# Fitting a minibinder to a strand edge of acyl-CoA thioester hydrolase

An exposed β-strand edge poses a two-part chemical problem. Its backbone offers hydrogen bonds that require a well-aligned partner, while the side chains around it mix hydrophobic surface with polar and charged groups that are costly to remove from water. The target here, a bacterial acyl-CoA thioester hydrolase, presented such a site to a 64-residue minibinder.

Target sequence: MSKTYAMKIKAAPEDIDELGHVNNAVWVKWIQDVATAHWTAVADPAHADAYLWVVTRHEIDYRGNVHEGETVVAHTWVGEAPRGARFDRMIEFLGPDGKVKVAARTTWAIIDRTSGRILRVPKDVAEPFL

Starting binder: MRPREATYAFPEEEAWNPRPGVLVNLPPQRDADGRWRPKALVEVLSSEIRDGREILRVRYLRER

In silico complex, binder last:
Amino acid sequence: MSKTYAMKIKAAPEDIDELGHVNNAVWVKWIQDVATAHWTAVADPAHADAYLWVVTRHEIDYRGNVHEGETVVAHTWVGEAPRGARFDRMIEFLGPDGKVKVAARTTWAIIDRTSGRILRVPKDVAEPFL
Amino acid sequence: MRPREATYAFPEEEAWNPRPGVLVNLPPQRDADGRWRPKALVEVLSSEIRDGREILRVRYLRER
């Protein structure tokens, strides 16, 4: 069973739309921030030097709202081994009430920095996340 | 010398509420015993709410 990474994010005034809620586009930014933080914390530095990740798909469910000054706890994990060049990541953001406000699945592709080519995800790159 | 495990406390209103096994990258801060700890990646071993605080027991992993 893959290990979950958690991260706190506080909603700043600039994150809030005119309805008083975190803007839908901001959630996309937070999804990518959390994924990057997990990668940075866990990945072998040699793999970070060798590879880049790019998002190919976001699937986002907006289930509830978050207001200015509230803190969410993001939880992220990978549920399955990579399929070829694709590596799916799951993300859930818990609000102050402990309920999931946003849930997402993000598909990443891995690029070799030297060649610029999309690769099959190497097993040793994926292993620390599974 | 860093111990293998430590305990941290957080205000209940800003609790992590983690499942056991969750990884957290903790900023430099004092642990529950008041000892200064540098930034560290940890695995949560247990979590409980006591006296208005969230008490996390953690295992240190390799620092980034």

At the start, L23 in the binder's second strand formed backbone hydrogen bonds with target T4 and A6. Binder V22 and N25 flanked this pairing, and W16 reached from a binder loop to target A6, M7, K8 and V73.

All structures and binding effects described here were computed, and none was tested experimentally. Each mutant was made from and compared with the template, meaning the best design so far. Residues belong to the binder unless marked as the target's.

## 1. R19Q and V22K

The predicted consequence of R19Q with V22K was greatly weakened binding. V22 had rested against target T4 and A6, while loop residue R19 had no steady partner. The mutant could not be placed reliably on the target. A charge beside the paired strands may have been costly, but neither edit was tested alone.

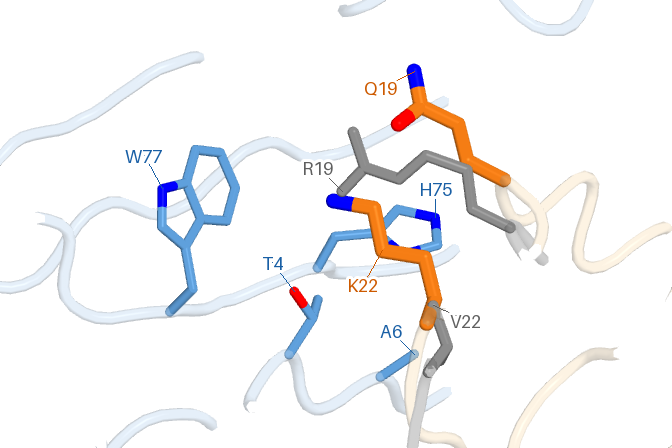
V22K and R19Q with target T4, A6, H75 and W77, showing old side chains in gray, new ones in orange and target residues in blue. These views use one predicted model apiece and draw its polar contacts as dashes; some don't hold up in repeat predictions, and the text doesn't count them.

## 2. V22Q

V22Q was expected to lower affinity for the target. Glutamine kept valine's contacts with target T4 and A6, reached target Y5 and hydrogen-bonded to target H75, while W16 and N25 also gained hydrogen bonds. Such bonds must repay the cost of displacing water, and compact, strand-favoring valine probably suited the position better.

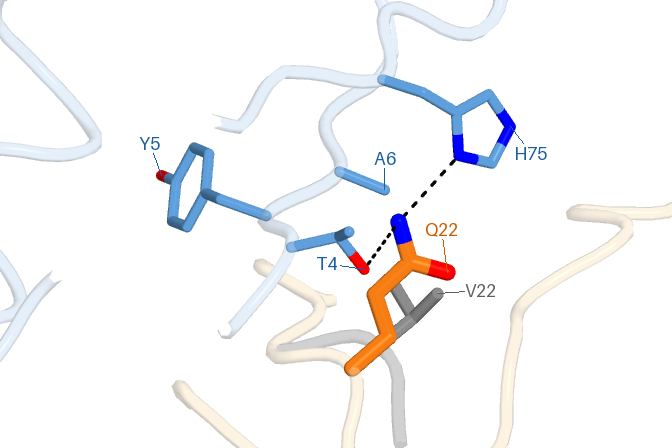
V22Q with target T4, Y5, A6 and H75.

## 3. V24A

In mutant V24A, modeled binding diminished. Both residues only grazed target A6, but neighboring V22 lost its contact there, even as W16 and N25 gained hydrogen bonds. V24 may therefore have acted indirectly, by supporting the second strand.

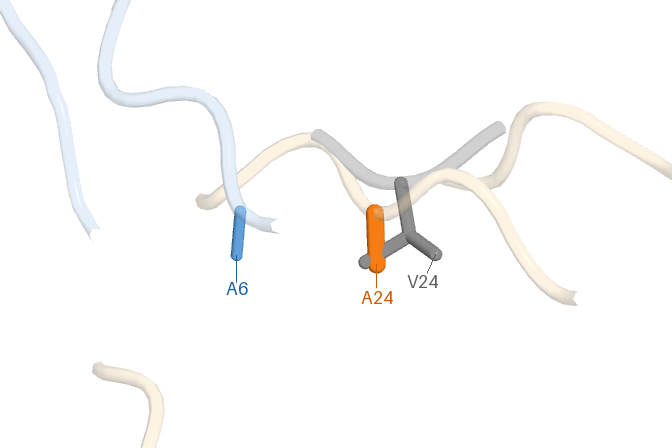
V24A with target A6.

## 4. W16F and L41P

Predicted binding after W16F and L41P was far worse than the template's. W16 had covered target A6, M7, K8 and V73, and L41 in the fifth strand had met target A41. No dependable complex emerged. Proline lacks the amide hydrogen used in sheet pairing and may have disrupted that strand, although the smaller ring at 16 could also have contributed.

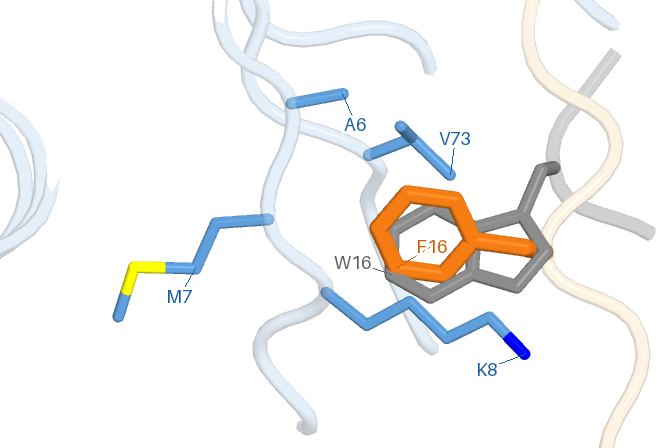
W16F with target A6, M7, K8 and V73.

## 5. L23M

The L23M variant's computed affinity was roughly maintained, and the template kept leucine. Methionine preserved the backbone bonds to target T4 and A6 and the contact with target Y5, while trading target K3 for target V42. One aliphatic side chain apparently substituted for another.

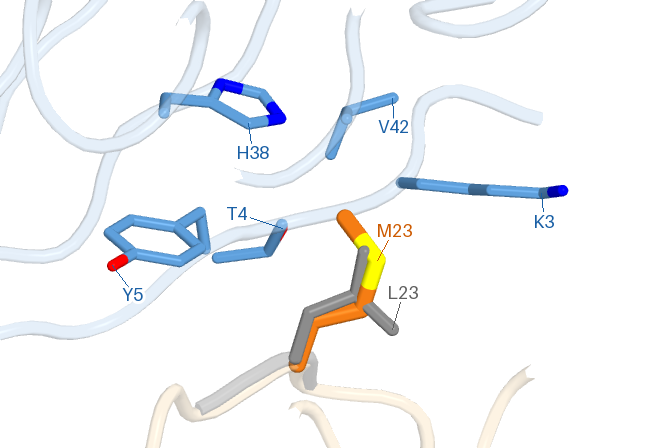
L23M with target K3, T4, Y5, H38 and V42.

## 6. L23K

The predicted consequence of L23K was weakened binding. The backbone pairing survived, but lysine gave up the contact with target Y5 and brought a positive charge near target K3. Since methionine had been tolerated, repulsion and lost hydrophobic contact were plausible causes.

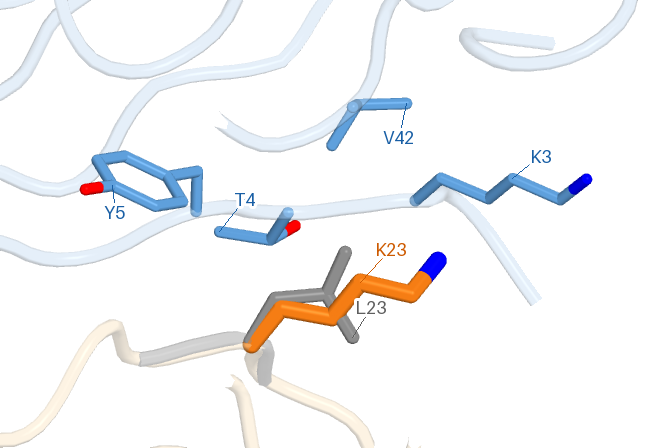
L23K with target K3, T4, Y5 and V42.

## 7. W16Y and N25P

W16Y with N25P was expected to raise affinity, and both edits entered the template. Y16 kept tryptophan's partners and added a backbone hydrogen bond to target H75. P25 lay against target Y5 and M7, where asparagine had met only the tyrosine. E14 also gained a salt bridge with target K8 and contact with target T71. Proline's nonpolar ring may have suited its hydrophobic neighbors, but the credit could not be divided between the edits.

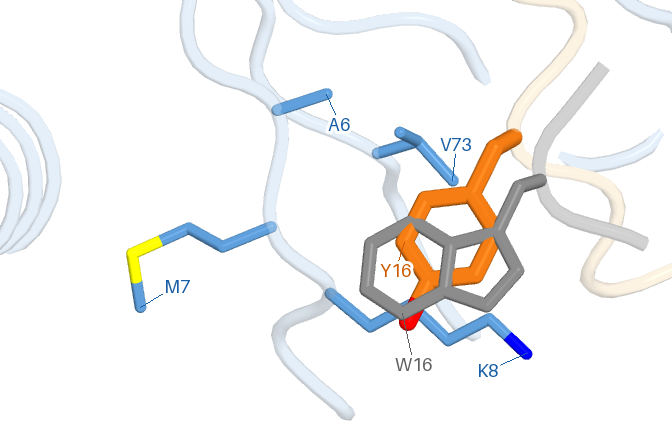
W16Y with target A6, M7, K8 and V73.

## 8. A15Y and G21Y

In the mutant carrying A15Y and G21Y, modeled binding diminished sharply. Loop residue A15 had only brushed target V73, as G21 in the second strand had brushed target T4. With two bulky rings in their place, the binder's position became uncertain. Crowding or altered backbone shape at either site could have been responsible.

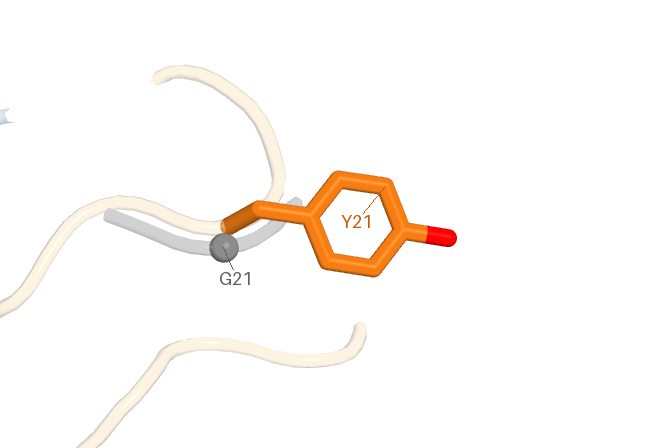
G21Y, with no target residue near enough to draw.

## 9. V24S

Predicted binding after V24S was far worse than the template's. Valine's marginal contact with target A6 could hardly explain this, and the mutant gave no trustworthy bound structure. Together with V24A, the result suggested that this strand needed valine's hydrophobic bulk or its preference for an extended backbone.

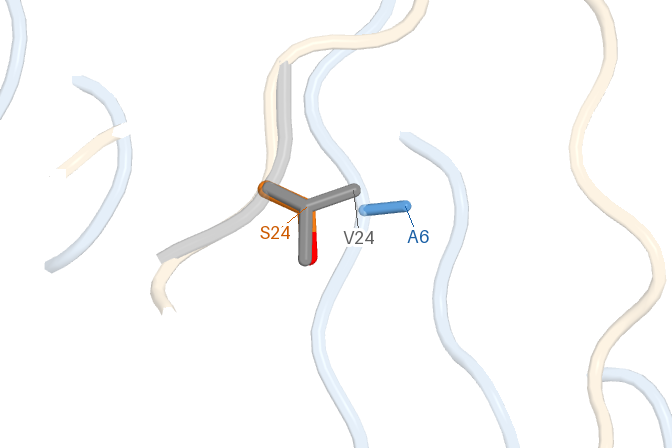
V24S with target A6.

## 10. N17F and R64M

With N17F and R64M, computed affinity was roughly maintained, and neither edit was kept. Loop residue N17 had skimmed target H75 and L94, whereas phenylalanine settled against target L94, D97 and G98. At the C-terminus, methionine lost arginine's hydrogen bonds to the backbone of target T40 and A43 and scarcely reached target A41. R62 gained a bond to the backbone of target A41, while E14 lost its salt bridge and its contact with target T71. Gains and losses may have canceled.

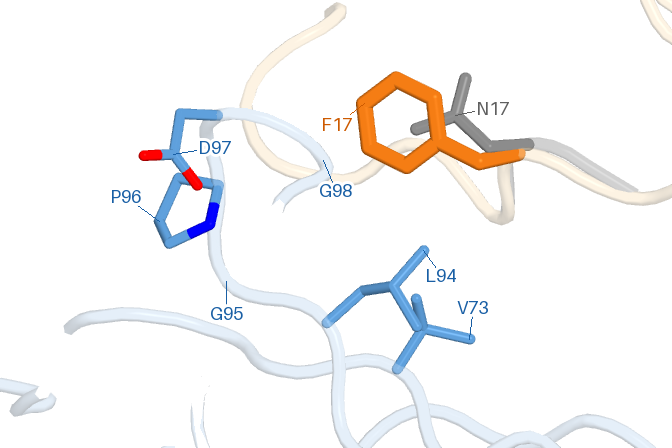
N17F with target V73, L94, G95, P96, D97 and G98.

## 11. A15Y

The predicted consequence of A15Y alone was greatly weakened binding. Alanine had made only glancing contact with target V73, and tyrosine left no credible bound arrangement. This edit was thus sufficient for a loss like that of mutant 8, perhaps because the loop could not accommodate a large side chain. The effect of G21Y remained unknown.

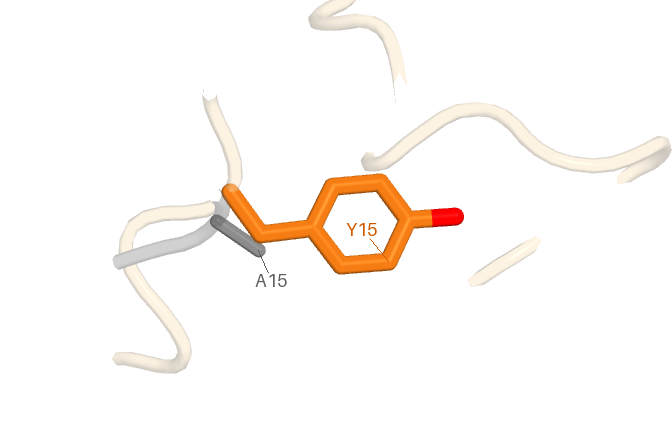
A15Y, with no target residue near enough to draw.

## 12. N17R

N17R was expected to raise affinity and was carried forward. Where asparagine had hardly engaged the target, arginine lay against target L94 and G98. Its long aliphatic stem probably supplied the reach, with a charged tip that could stay hydrated. Target D97 was nearby, but no salt bridge to it appeared.

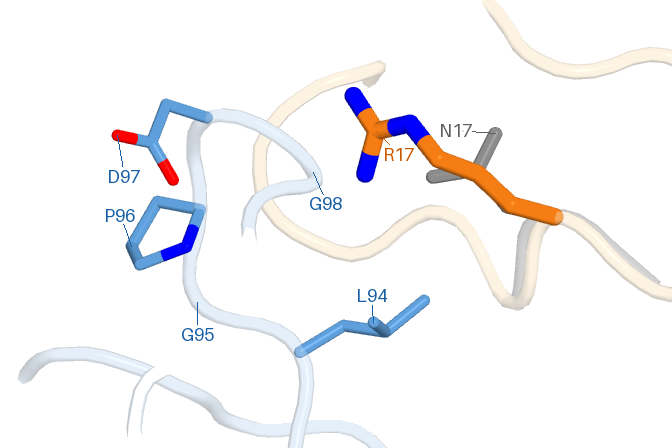
N17R with target L94, G95, P96, D97 and G98.

## 13. P18A

In mutant P18A, modeled binding was enhanced, making this the new template. Both proline and alanine only skirted target H75. Meanwhile, E14 lost its salt bridge with target K8, and Y16 lost contact with target A6 and V73. These contacts did not explain the gain, though removing proline's backbone constraint may have relaxed the loop.

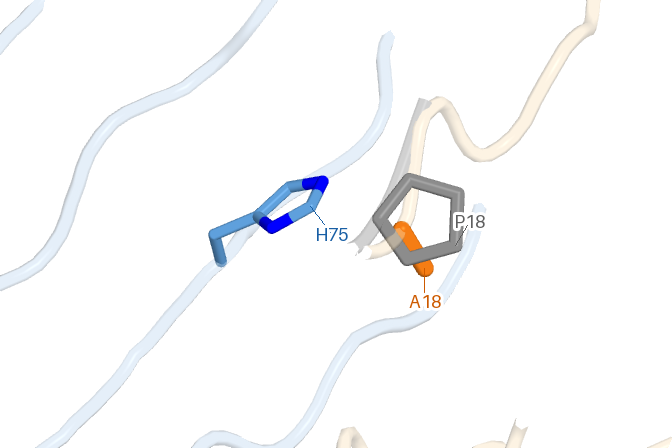
P18A with target H75.

## 14. A15L

Predicted binding after A15L was far worse than the template's. Leucine grazed target V73, as alanine had, and also brushed target K8. E14 regained its salt bridge but left target T71, while E13 parted from target P96 and Y16 from target M7. As with tyrosine, added bulk at 15 seemed to disturb the surrounding loop.

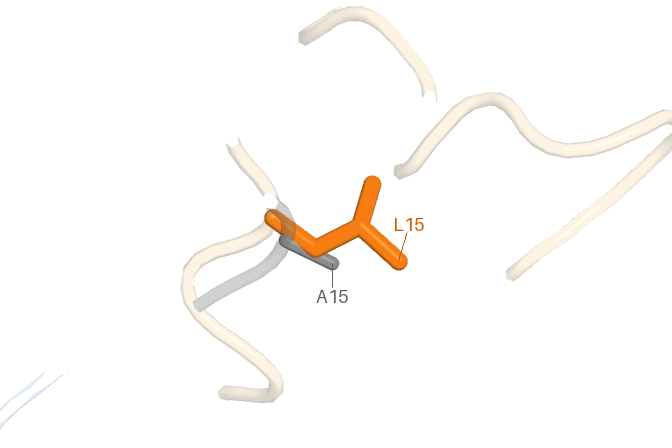
A15L, with no target residue near enough to draw.

## 15. R17I and L23W

With R17I and L23W, computed affinity decreased steeply. R17 had contacted target L94 and G98, and L23 had paired with the target strand beside target Y5. The mutant had no reliable placement. Isoleucine may have lacked reach, or tryptophan may have crowded the pairing, but the two effects could not be separated.

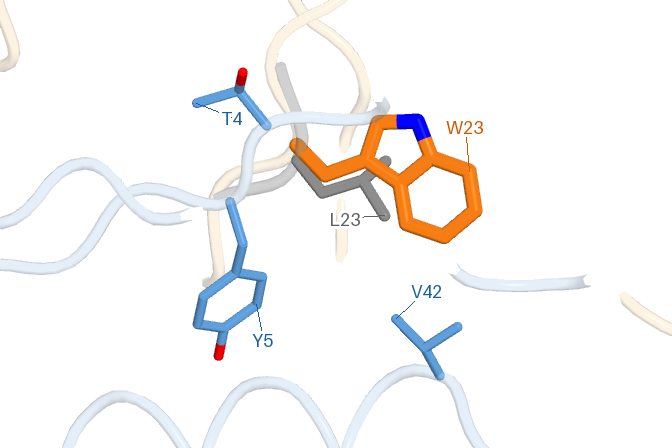
L23W with target T4, Y5 and V42.

## 16. F10Y

The predicted consequence of F10Y was essentially preserved binding, and the template stayed unchanged. Either ring at this first-strand position made minimal contact with target K8. L41 gained contact with target Y5 while Y16 lost target M7, so the added hydroxyl appeared to offer little overall.

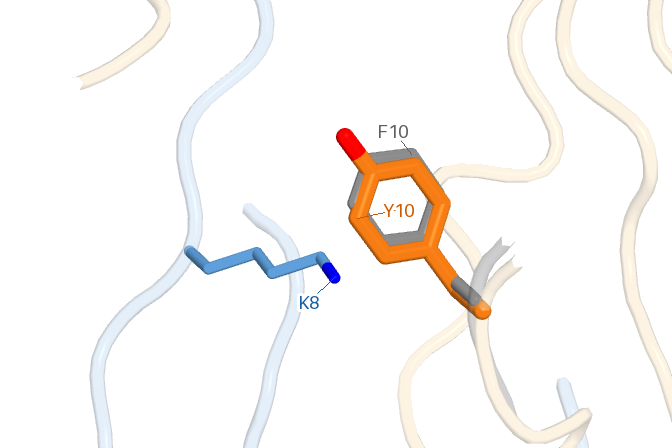
F10Y with target K8.

## 17. V24Y

V24Y was expected to lower affinity greatly. Valine had scarcely met target A6, and tyrosine yielded no convincing complex. With smaller, polar and larger replacements all disfavored, position 24 probably required a close fit within the binder's own structure.

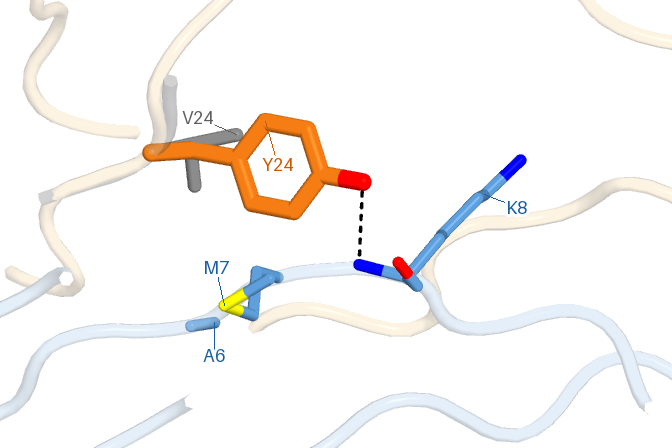
V24Y with target A6, M7 and K8.

## 18. F10D

In mutant F10D, modeled binding diminished. Aspartate turned a faint contact with target K8 into a salt bridge, E12 formed another, and Y16 and L41 gained contacts. However, E13 lost target P96, R17 lost target L94 and V22 lost target A6. Exposed ion pairs may have been too weak to offset these losses or the removal of an aromatic ring, which F10Y had retained.

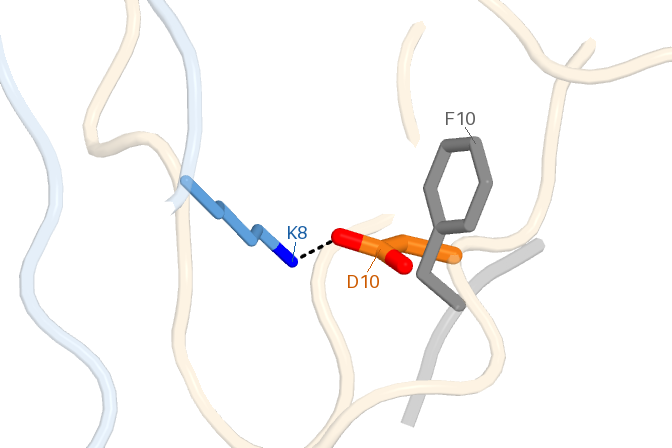
F10D with target K8, the old binder being overlaid on the new pose.

## What this target wants from a binder

The best design was mutant 13, which carried W16Y, N17R, P18A and N25P. Its predicted binding was far better than the starting binder's, and its interface was modeled with confidence.

Final binder: MRPREATYAFPEEEAYRARPGVLVPLPPQRDADGRWRPKALVEVLSSEIRDGREILRVRYLRER

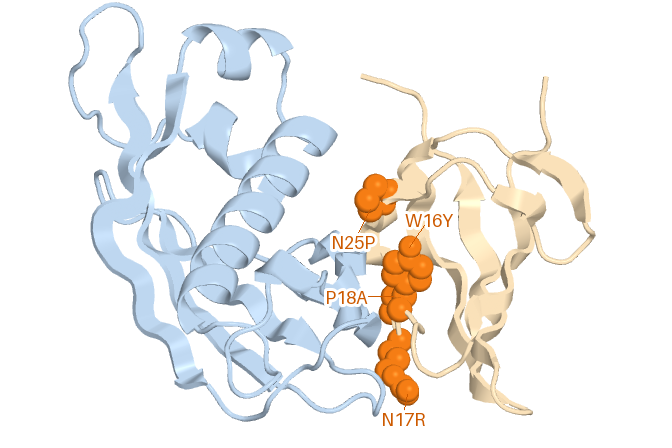
The whole final complex, with the target in pale blue, the binder in pale orange and side chains that differ from the start as orange spheres.

The predictions favored a nonpolar binder strand paired through residue 23 with the backbone of target T4 and A6. That meant compact valine at 22, leucine or methionine at 23, and valine at 24 as a likely structural support. Proline at 25, against target Y5 and M7, was favored jointly with tyrosine at 16, against target M7 and K8.

In the loop, the predictions preferred alanine at 15 and 18, and arginine at 17 to reach target L94 and G98. E13 contacted target P96, and E14 engaged target K8 and T71. L41 and R64 completed the interface along target A41 to A43, although none of these four binder residues was edited alone.

The predictions disfavored bulk at 15, glutamine at 22, positive charge at 23 near target K3, aspartate at 10 and every replacement tried at 24. New hydrogen bonds or salt bridges did not improve predicted binding when they came from replacing a hydrophobic strand residue with a polar one.